The target is a glutathione S-transferase from Rhodospirillales, a member of an enzyme family known for attaching glutathione to reactive compounds.

Target sequence: MYTLYWGPNSAALAPQILLEEIGAKHELKRIDIASNQHKSPEYLKFNPNAKIPTLVIDGKQVIFESAAICLYLADRHPEAKLAPAIGDPARGLYYQWLVHLTNTLQPNYLSYYYPDRFTDDAKGTDAVQSRAKTELGEIWGRIDKALGEKGPYFLGDRFSGCDAFLFMLANWQEPIPDLYSRFKHVKRCADAVGARPAVQRILPANGIAA

The site combines loops around Pro8 and Ile33, strand residues Trp6 and Arg30, an aromatic patch of Tyr113, Tyr114 and Trp172, and the acidic Glu174. The binder is a helical minibinder of 74 residues.

Starting binder sequence: MSPKMEYQLKKQKKKLLKKAKEEGRDIESYTEEELRELFGEEFFEKLGRYEAEVVKTPKELYKKLMKYLNYFLD

Predicted structure:
């Protein structure tokens, strides 16, 4: 019933992980950036922002924003146990970490990899990139500390959409300095996510080594 | 496309544009072998994994790479 518009190792990875964990019937539609498919009239009908991911639900409802898709899928399929229930004491931490990843960590990857988008001064792109690198290190350091106090996942032994989102962003880190040698609890979480059968099934198509 | 791969393609584009200017050549005139030497085998291995679902041969990978390089030229 789901259609996910995606590309390898993109912001679609976390939604794709959740679809596999749920075992939901879905199809994947790859958007070829090199052929401008993200800007085609056909695609813009689903996502006017010309970005991936986009989820189509039962051929009718359309949502974008990778974190929103993760929230939707986890709550739509409570039997998969990908999020604490609304009344669960852990629900607040689940919101905290998912939103922190998408709203605080993820933007620094965008300013690192696309620094020209964050300044009108062509001579300022190195400074934008340098600042993003500093922020990434500080944010990952705080995440690592939290995972060291409670792990291997953000909610302890309970896998959730937060961990899928962490795995997605961790796979964007290279060529920025090595994440896993600096942050062993982040590595522990990412390894635990990567070892899951659902994740192993989708790594090759995303160009991520098992 | 992942931000990471886009970033790497832009860097390789810059290398190729510099080489092309120095040699007075069009970027489309560079062979697969010349690009492997310039960009390195590790880059081609990563791009190959990234494209594995839709690209099956080295010739197809070279064509896809040239599409990316032209897309990011401007």
């Amino acid at each position: 019933m789901y259609t996910l518009y995606w590309g390898p190792n993109s912001a679609a990875l976390a939604p794709q992980i959740l679809l596999e964990e749920i075992g939901a019937k879905h199809e994947l539609k790859r958007i070829d950036i090199a052929s401008n498919q993200h800007k085609s009239p056909e695609y813009l009908k689903f996502n006017p922002n010309a970005k991936i991911p986009t989820l189509v639900i039962d051929g009718k409802q359309v949502i974008f924003e990778s974190a929103a898709i993760c929230l939707y899928l986890a709550d739509r399929h409570p039997e998969a146990k990908l999020a604490p229930a609304i009344g669960d004491p852990a629900r607040g931490l689940y919101y905290q970490w998912l939103v922190h990843l998408t709203n605080t960590l993820q933007p620094n990857y965008l300013s690192y990899y696309y620094p020209d988008r964050f300044t009108d001064d062509a001579k300022g792109t190195d400074a934008v990139q340098s600042r993003a690198k500093t922020e990434l290190g500080e944010i990952w350091g705080r995440i690592d500390k939290a995972l060291g106090e409670k792990g291997p996942y953000f909610l302890g032994d309970r896998f959730s959409g937060c961990d899928a989102f962490l795995f997605m962003l961790a796979n964007w880190q290279e060529p920025i300095p090595d994440l896993y040698s600096r942050f062993k609890h982040v590595k522990r979480c990412a390894d635990a996510v990567g070892a899951r059968p659902a994740v192993q099934r989708i790594l090759p198509a995303n160009g991520i080594a098992a | 496309m992942s931000p990471k791969m886009e970033y790497q393609l832009k860097k390789q584009k810059k290398k190729l544009l510099k080489k092309a200017k120095e040699e007075g050549r069009d970027i489309e005139s560079y062979t697969e072998e010349e690009l492997r030497e310039l960009f390195g085998e590790e880059f081609f291995e990563k791009l190959g994994r990234y494209e594995a679902e839709v690209v099956k041969t080295p010739k197809e990978l070279y064509k896809k790479l040239m599409k990316y390089l032209n897309y990011f030229l401007d």

All structures and binding outcomes here are computed rather than measured. Each trial mutates the binder and is compared with the reference, the best design so far, which at first is the starting sequence.

## Trial 1: Lys4→Arg

Lys4→Arg, in the binder's first helix, leaves predicted binding unchanged. Arginine preserves lysine's packing against target Tyr113 and Trp172 and its salt bridge to Glu174, so either long, positive side chain seems to suit. An added contact with target Ile176 brings no evident benefit, and lysine stays.

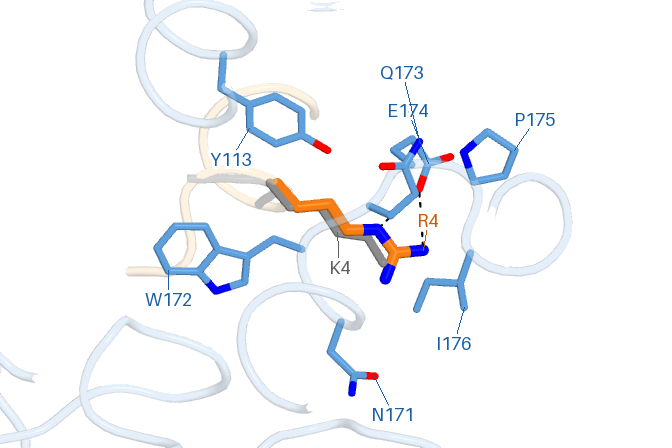
Lys4→Arg beside target Tyr113, Trp172, Glu174 and Ile176, with the old side chain gray, the new one orange and target residues blue. Here and below, any dashes link polar atoms that lie close in one sampled model; the text follows the consensus of the predictions, so the two can differ.

## Trial 2: Tyr50→Gly

Tyr50→Gly, in the third helix, is predicted to destabilize the complex. The tyrosine ring rests against target Pro8, whereas glycine offers only a backbone hydrogen bond to target Arg30. That is probably poor compensation for the ring, and glycine may also loosen the helix.

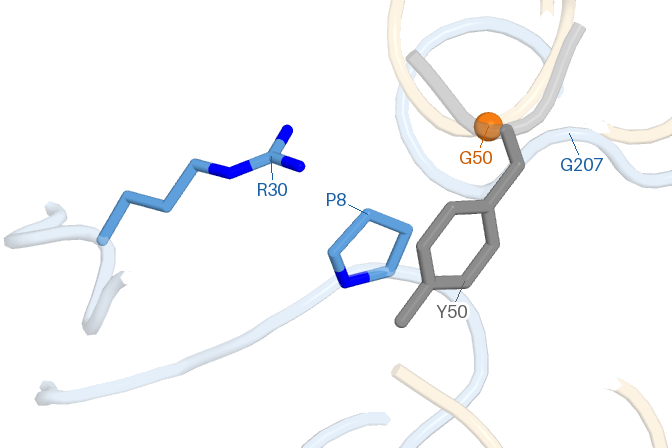
Tyr50→Gly with target Pro8, Arg30 and Gly207.

## Trial 3: Tyr50→Ala + Glu53→Tyr

Tyr50→Ala + Glu53→Tyr scores below the reference. Alanine only grazes target Pro8, while the new tyrosine, in the loop after the third helix, settles against target Trp6 and Ala205. Binder Val54 also loses its packing on target Arg30. Removing the ring at 50 again is a plausible cause, though the two effects cannot be separated.

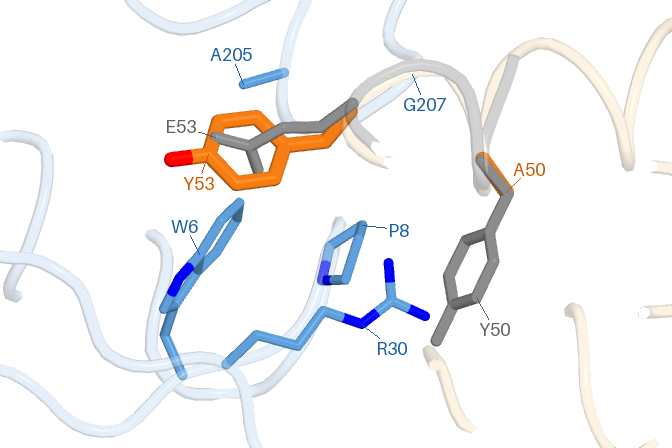
Tyr50→Ala + Glu53→Tyr with target Trp6, Pro8, Arg30 and Ala205.

## Trial 4: Lys46→Arg + Glu51→Gly

Lys46→Arg + Glu51→Gly is expected to reduce affinity sharply. In the reference, these third-helix residues form salt bridges, Lys46 to target Glu174 and Glu51 to target Arg30. The mutant cannot be placed reliably on the target, so its contacts are unknown. Glycine removes a charge and is the more drastic change, but neither mutation is isolated.

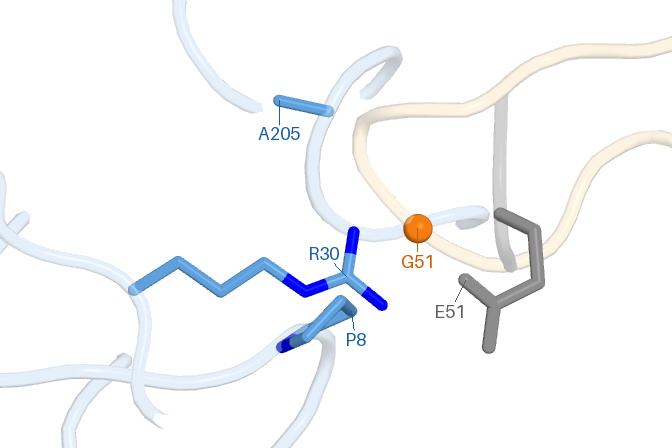
Glu51→Gly with target Pro8, Arg30 and Ala205.

## Trial 5: Glu51→Pro

Glu51→Pro is predicted to destabilize the complex severely, and the binding arrangement again becomes uncertain. Proline cannot pair with target Arg30 and also tends to disrupt helices. Position 51 is clearly sensitive, whether through charge, backbone shape or both.

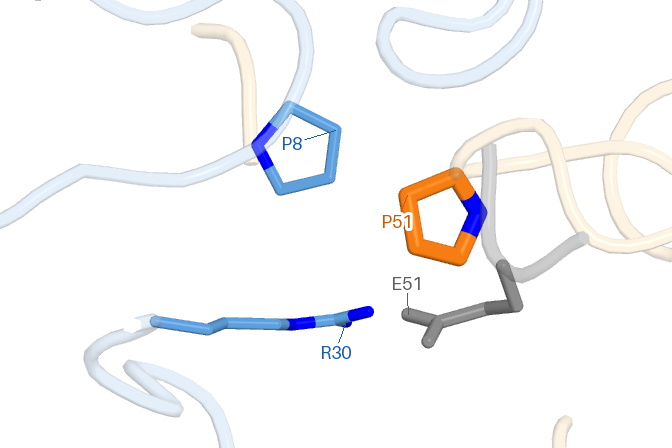
Glu51→Pro with target Pro8 and Arg30.

## Trial 6: Pro3→Arg

With Pro3→Arg, predicted binding is greatly reduced. Proline, at the start of the first helix, nestles among target Tyr113, Tyr114 and Trp172, and the mutant has no dependable placement. This aromatic patch likely suits a compact, nonpolar ring far better than a long, charged chain.

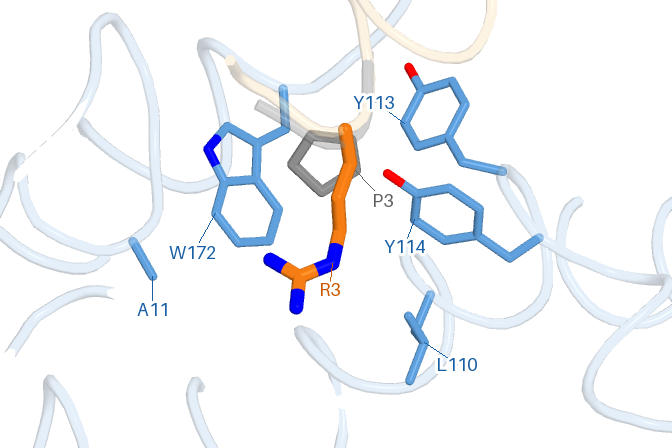
Pro3→Arg with target Tyr113, Tyr114 and Trp172.

## Trial 7: Tyr50→Phe

Tyr50→Phe scores level with the reference and is not kept. Phenylalanine still lies against target Pro8, and binder Ser2 gains a hydrogen bond to the backbone of target Asn9. Tyrosine's ring appears to matter here, while its hydroxyl is dispensable.

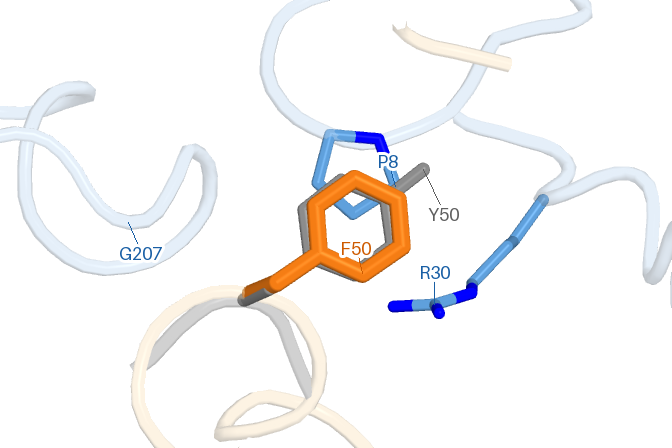
Tyr50→Phe with target Pro8, Arg30 and Gly207.

## Trial 8: Glu6→Tyr + Glu51→Met

Glu6→Tyr + Glu51→Met is predicted to destabilize the complex strongly. In the first helix, tyrosine retains glutamate's packing on target Tyr114 but not its hydrogen bond. Methionine hardly reaches target Arg30, and binder Tyr71 loses contact with target His38. Since methionine is comfortable in helices, the missing salt bridge at 51 is a likely common thread with trials 4 and 5, although Tyr6 may contribute.

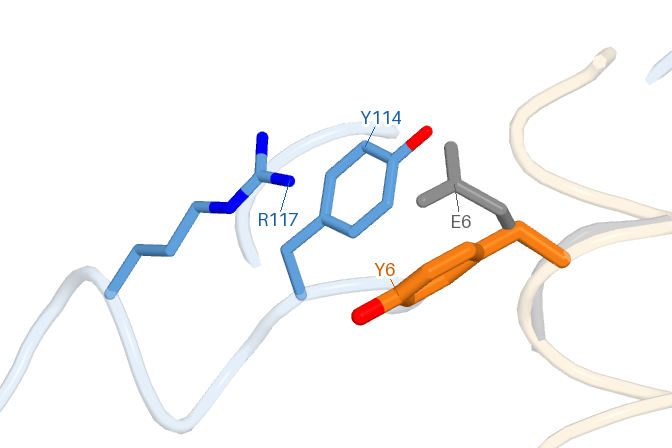
Glu6→Tyr with target Tyr114 and Arg117.

## Trial 9: Tyr50→His

Tyr50→His is expected to enhance affinity and becomes the reference. Histidine keeps a ring against target Pro8 and adds a hydrogen bond to that residue's backbone. Binder Glu53 now packs against target Trp6 and forms a salt bridge with Arg30, and binder Phe72 meets target Ile33. The smaller, polar ring may help both directly and by letting its neighbors settle.

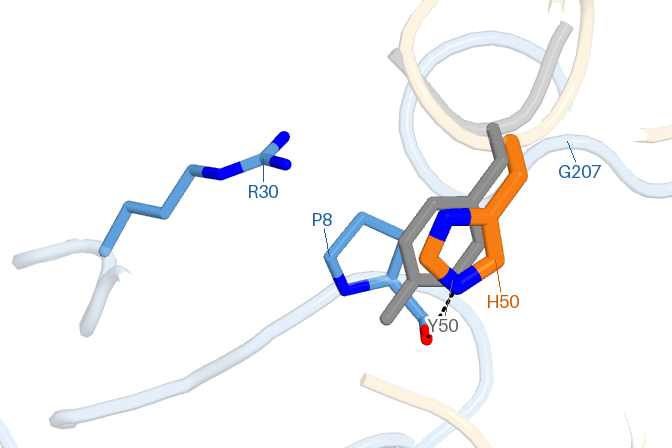
Tyr50→His with target Pro8, Arg30 and Gly207.

## Trial 10: Glu6→Tyr + Val54→Glu

Predicted binding is unchanged by Glu6→Tyr + Val54→Glu, so neither is adopted. Tyr6 again gives up the hydrogen bond to target Tyr114, while the loop residue Glu54 adds a salt bridge to valine's packing on target Arg30. Binder Lys10 pairs with target Asp116, but several other contacts lapse, and gains may offset losses. Tyr6 being tolerated here points to Met51 as the main problem in trial 8.

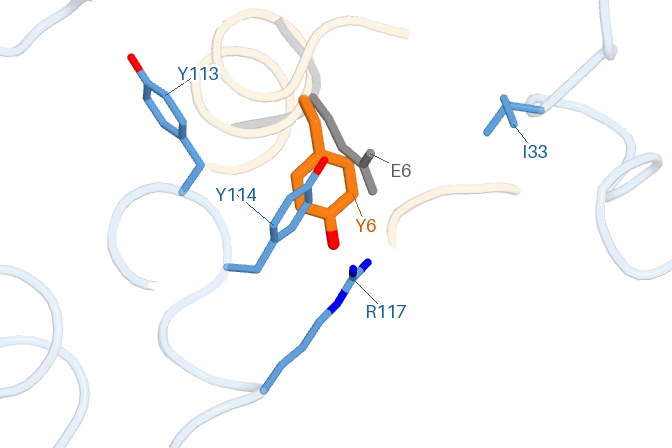
Glu6→Tyr with target Tyr113, Tyr114 and Arg117.

## Trial 11: Glu28→Ser + Val54→Glu

Glu28→Ser + Val54→Glu scores below the reference. Loop position 28 makes no lasting target contact with either side chain. Glu54 again pairs with target Arg30, but this time binder Glu53 loses its hold on Arg30 and Trp6. The new salt bridge may merely replace an existing one, and an indirect effect of Ser28 cannot be excluded.

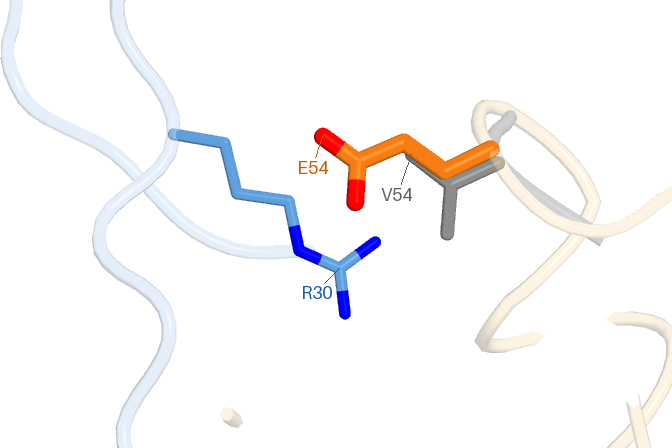
Val54→Glu with target Arg30.

## Trial 12: Gln12→Met + Lys13→Ala

Gln12→Met + Lys13→Ala is predicted to stabilize the complex, and both carry forward into the new reference. Neither first-helix position touches the target consistently, before or after, and binder Phe72 loses its contact with target Ile33. The contacts do not explain the gain. Methionine and alanine both favor helices and might steady the binder's fold.

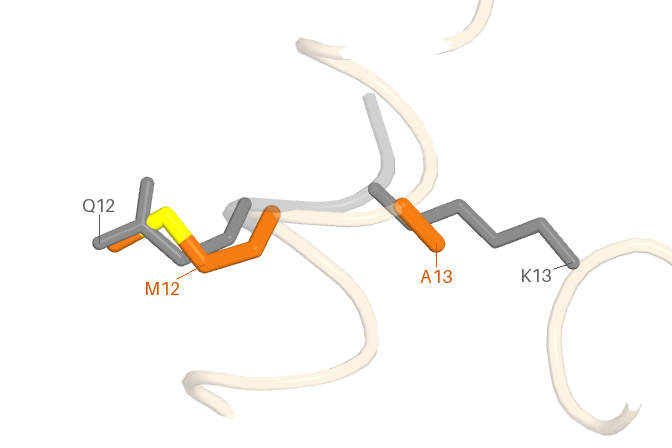
Gln12→Met + Lys13→Ala, with no target residue close enough to be drawn.

## Trial 13: Lys4→Tyr + Glu6→Tyr

Lys4→Tyr + Glu6→Tyr scores about the same as the reference and is set aside. Tyr4 packs against target Tyr113 and Glu174, giving up lysine's salt bridge, Trp172 contact and hydrogen bonds to the Asn171 and Gln173 backbone. Tyr6 stays against target Tyr114 without a hydrogen bond. New contacts, binder Lys10 with target Asp116 and binder Tyr71 with target His38, may compensate, so a positive charge at 4 does not look essential.

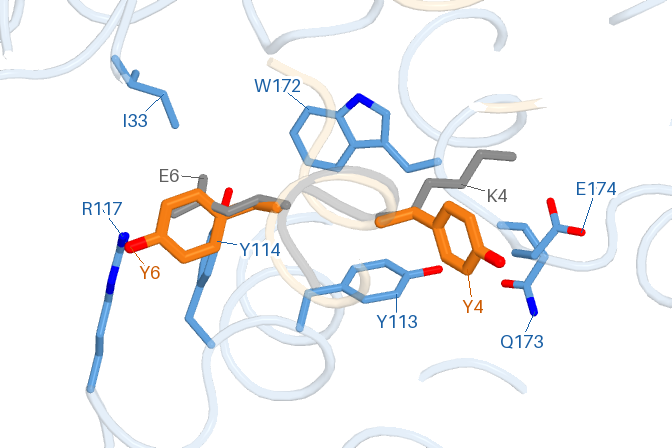
Lys4→Tyr + Glu6→Tyr with target Tyr113, Tyr114, Trp172 and Glu174.

## Trial 14: His50→Tyr

His50→Tyr, restoring the starting residue, is expected to reduce affinity. Tyrosine still packs on target Pro8 and makes hydrogen bonds to Asn9 and, through its backbone, Arg30. However, the hydrogen bond to Pro8 disappears, as do the salt bridges from binder Glu53 and Lys67 to target Arg30 and Asp32. As in trial 9, histidine seems the better fit.

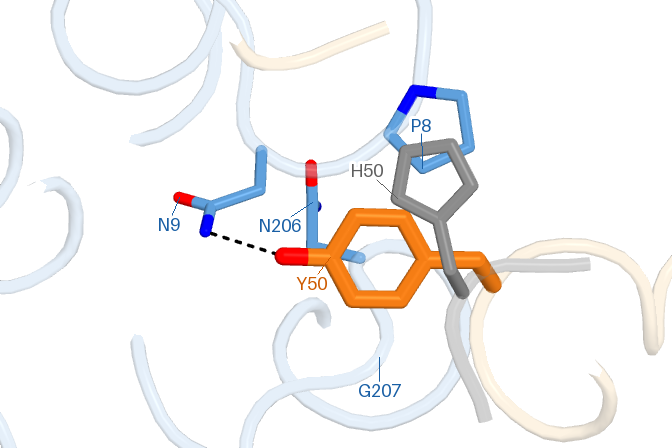
His50→Tyr with target Pro8, Asn9 and Gly207.

## Trial 15: Lys46→Glu

Lys46→Glu leaves predicted binding essentially unchanged, and lysine is retained. The charge reversal removes a salt bridge to target Glu174, which binder Lys4 still engages. The lost pairing seems to contribute little, which suggests Gly51 was the more damaging mutation in trial 4.

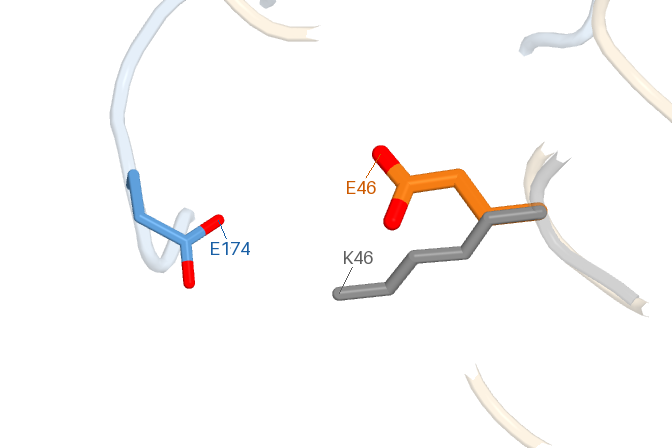
Lys46→Glu with target Glu174.

## Trial 16: Lys67→Glu

Lys67→Glu, in the fourth helix, scores on a par with the reference and is not adopted. Lysine pairs with target Asp32, packs against Ala34 and Ser35, and hydrogen-bonds to Ser35. Glutamate loses all this and puts a like charge near Asp32. The contacts do not account for such tolerance, though surrounding water could soften the repulsion.

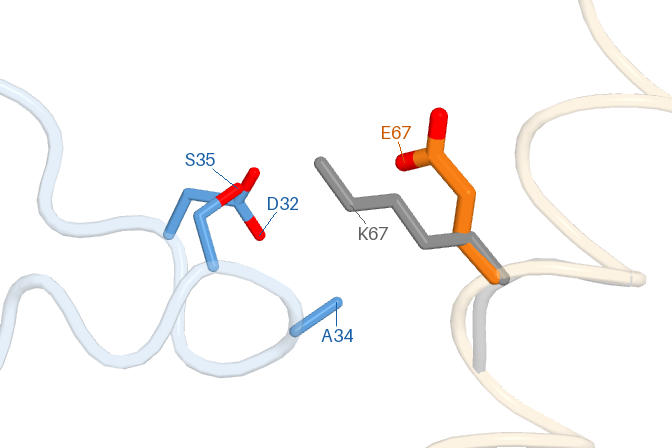
Lys67→Glu with target Asp32, Ala34 and Ser35.

## The final design

The best design is the one from trial 12, carrying Gln12→Met + Lys13→Ala + Tyr50→His. It scores far above the start, and its interface is predicted with confidence.

Final binder sequence: MSPKMEYQLKKMAKKLLKKAKEEGRDIESYTEEELRELFGEEFFEKLGRHEAEVVKTPKELYKKLMKYLNYFLD

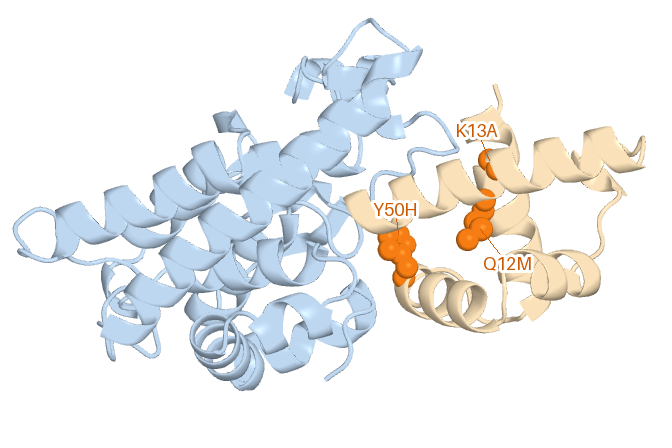
The final complex, with the target pale blue, the binder pale orange and side chains that differ from the start shown as orange spheres.

## What this target wants

The predictions favor a compact proline at binder position 3 against target Tyr113, Tyr114 and Trp172, and a glutamate at 51 facing target Arg30. Position 50 is best served by a ring on target Pro8, preferably histidine, which also hydrogen-bonds to the target backbone. Binder Glu53 supports this region through target Trp6 and Arg30. Binder Tyr7, Tyr68 and Tyr71 add aromatic packing, but their importance is untested.

Away from the interface, the predictions favor Met12 and Ala13 as a pair. They tolerate other long or bulky side chains at 4, tyrosine at 6, and charge reversal at 46 or 67, so a modelled salt bridge is not necessarily an important one. They argue against arginine at 3, very small residues at 50 and removing the acid at 51, and show no benefit from offering target Arg30 another acid at 54.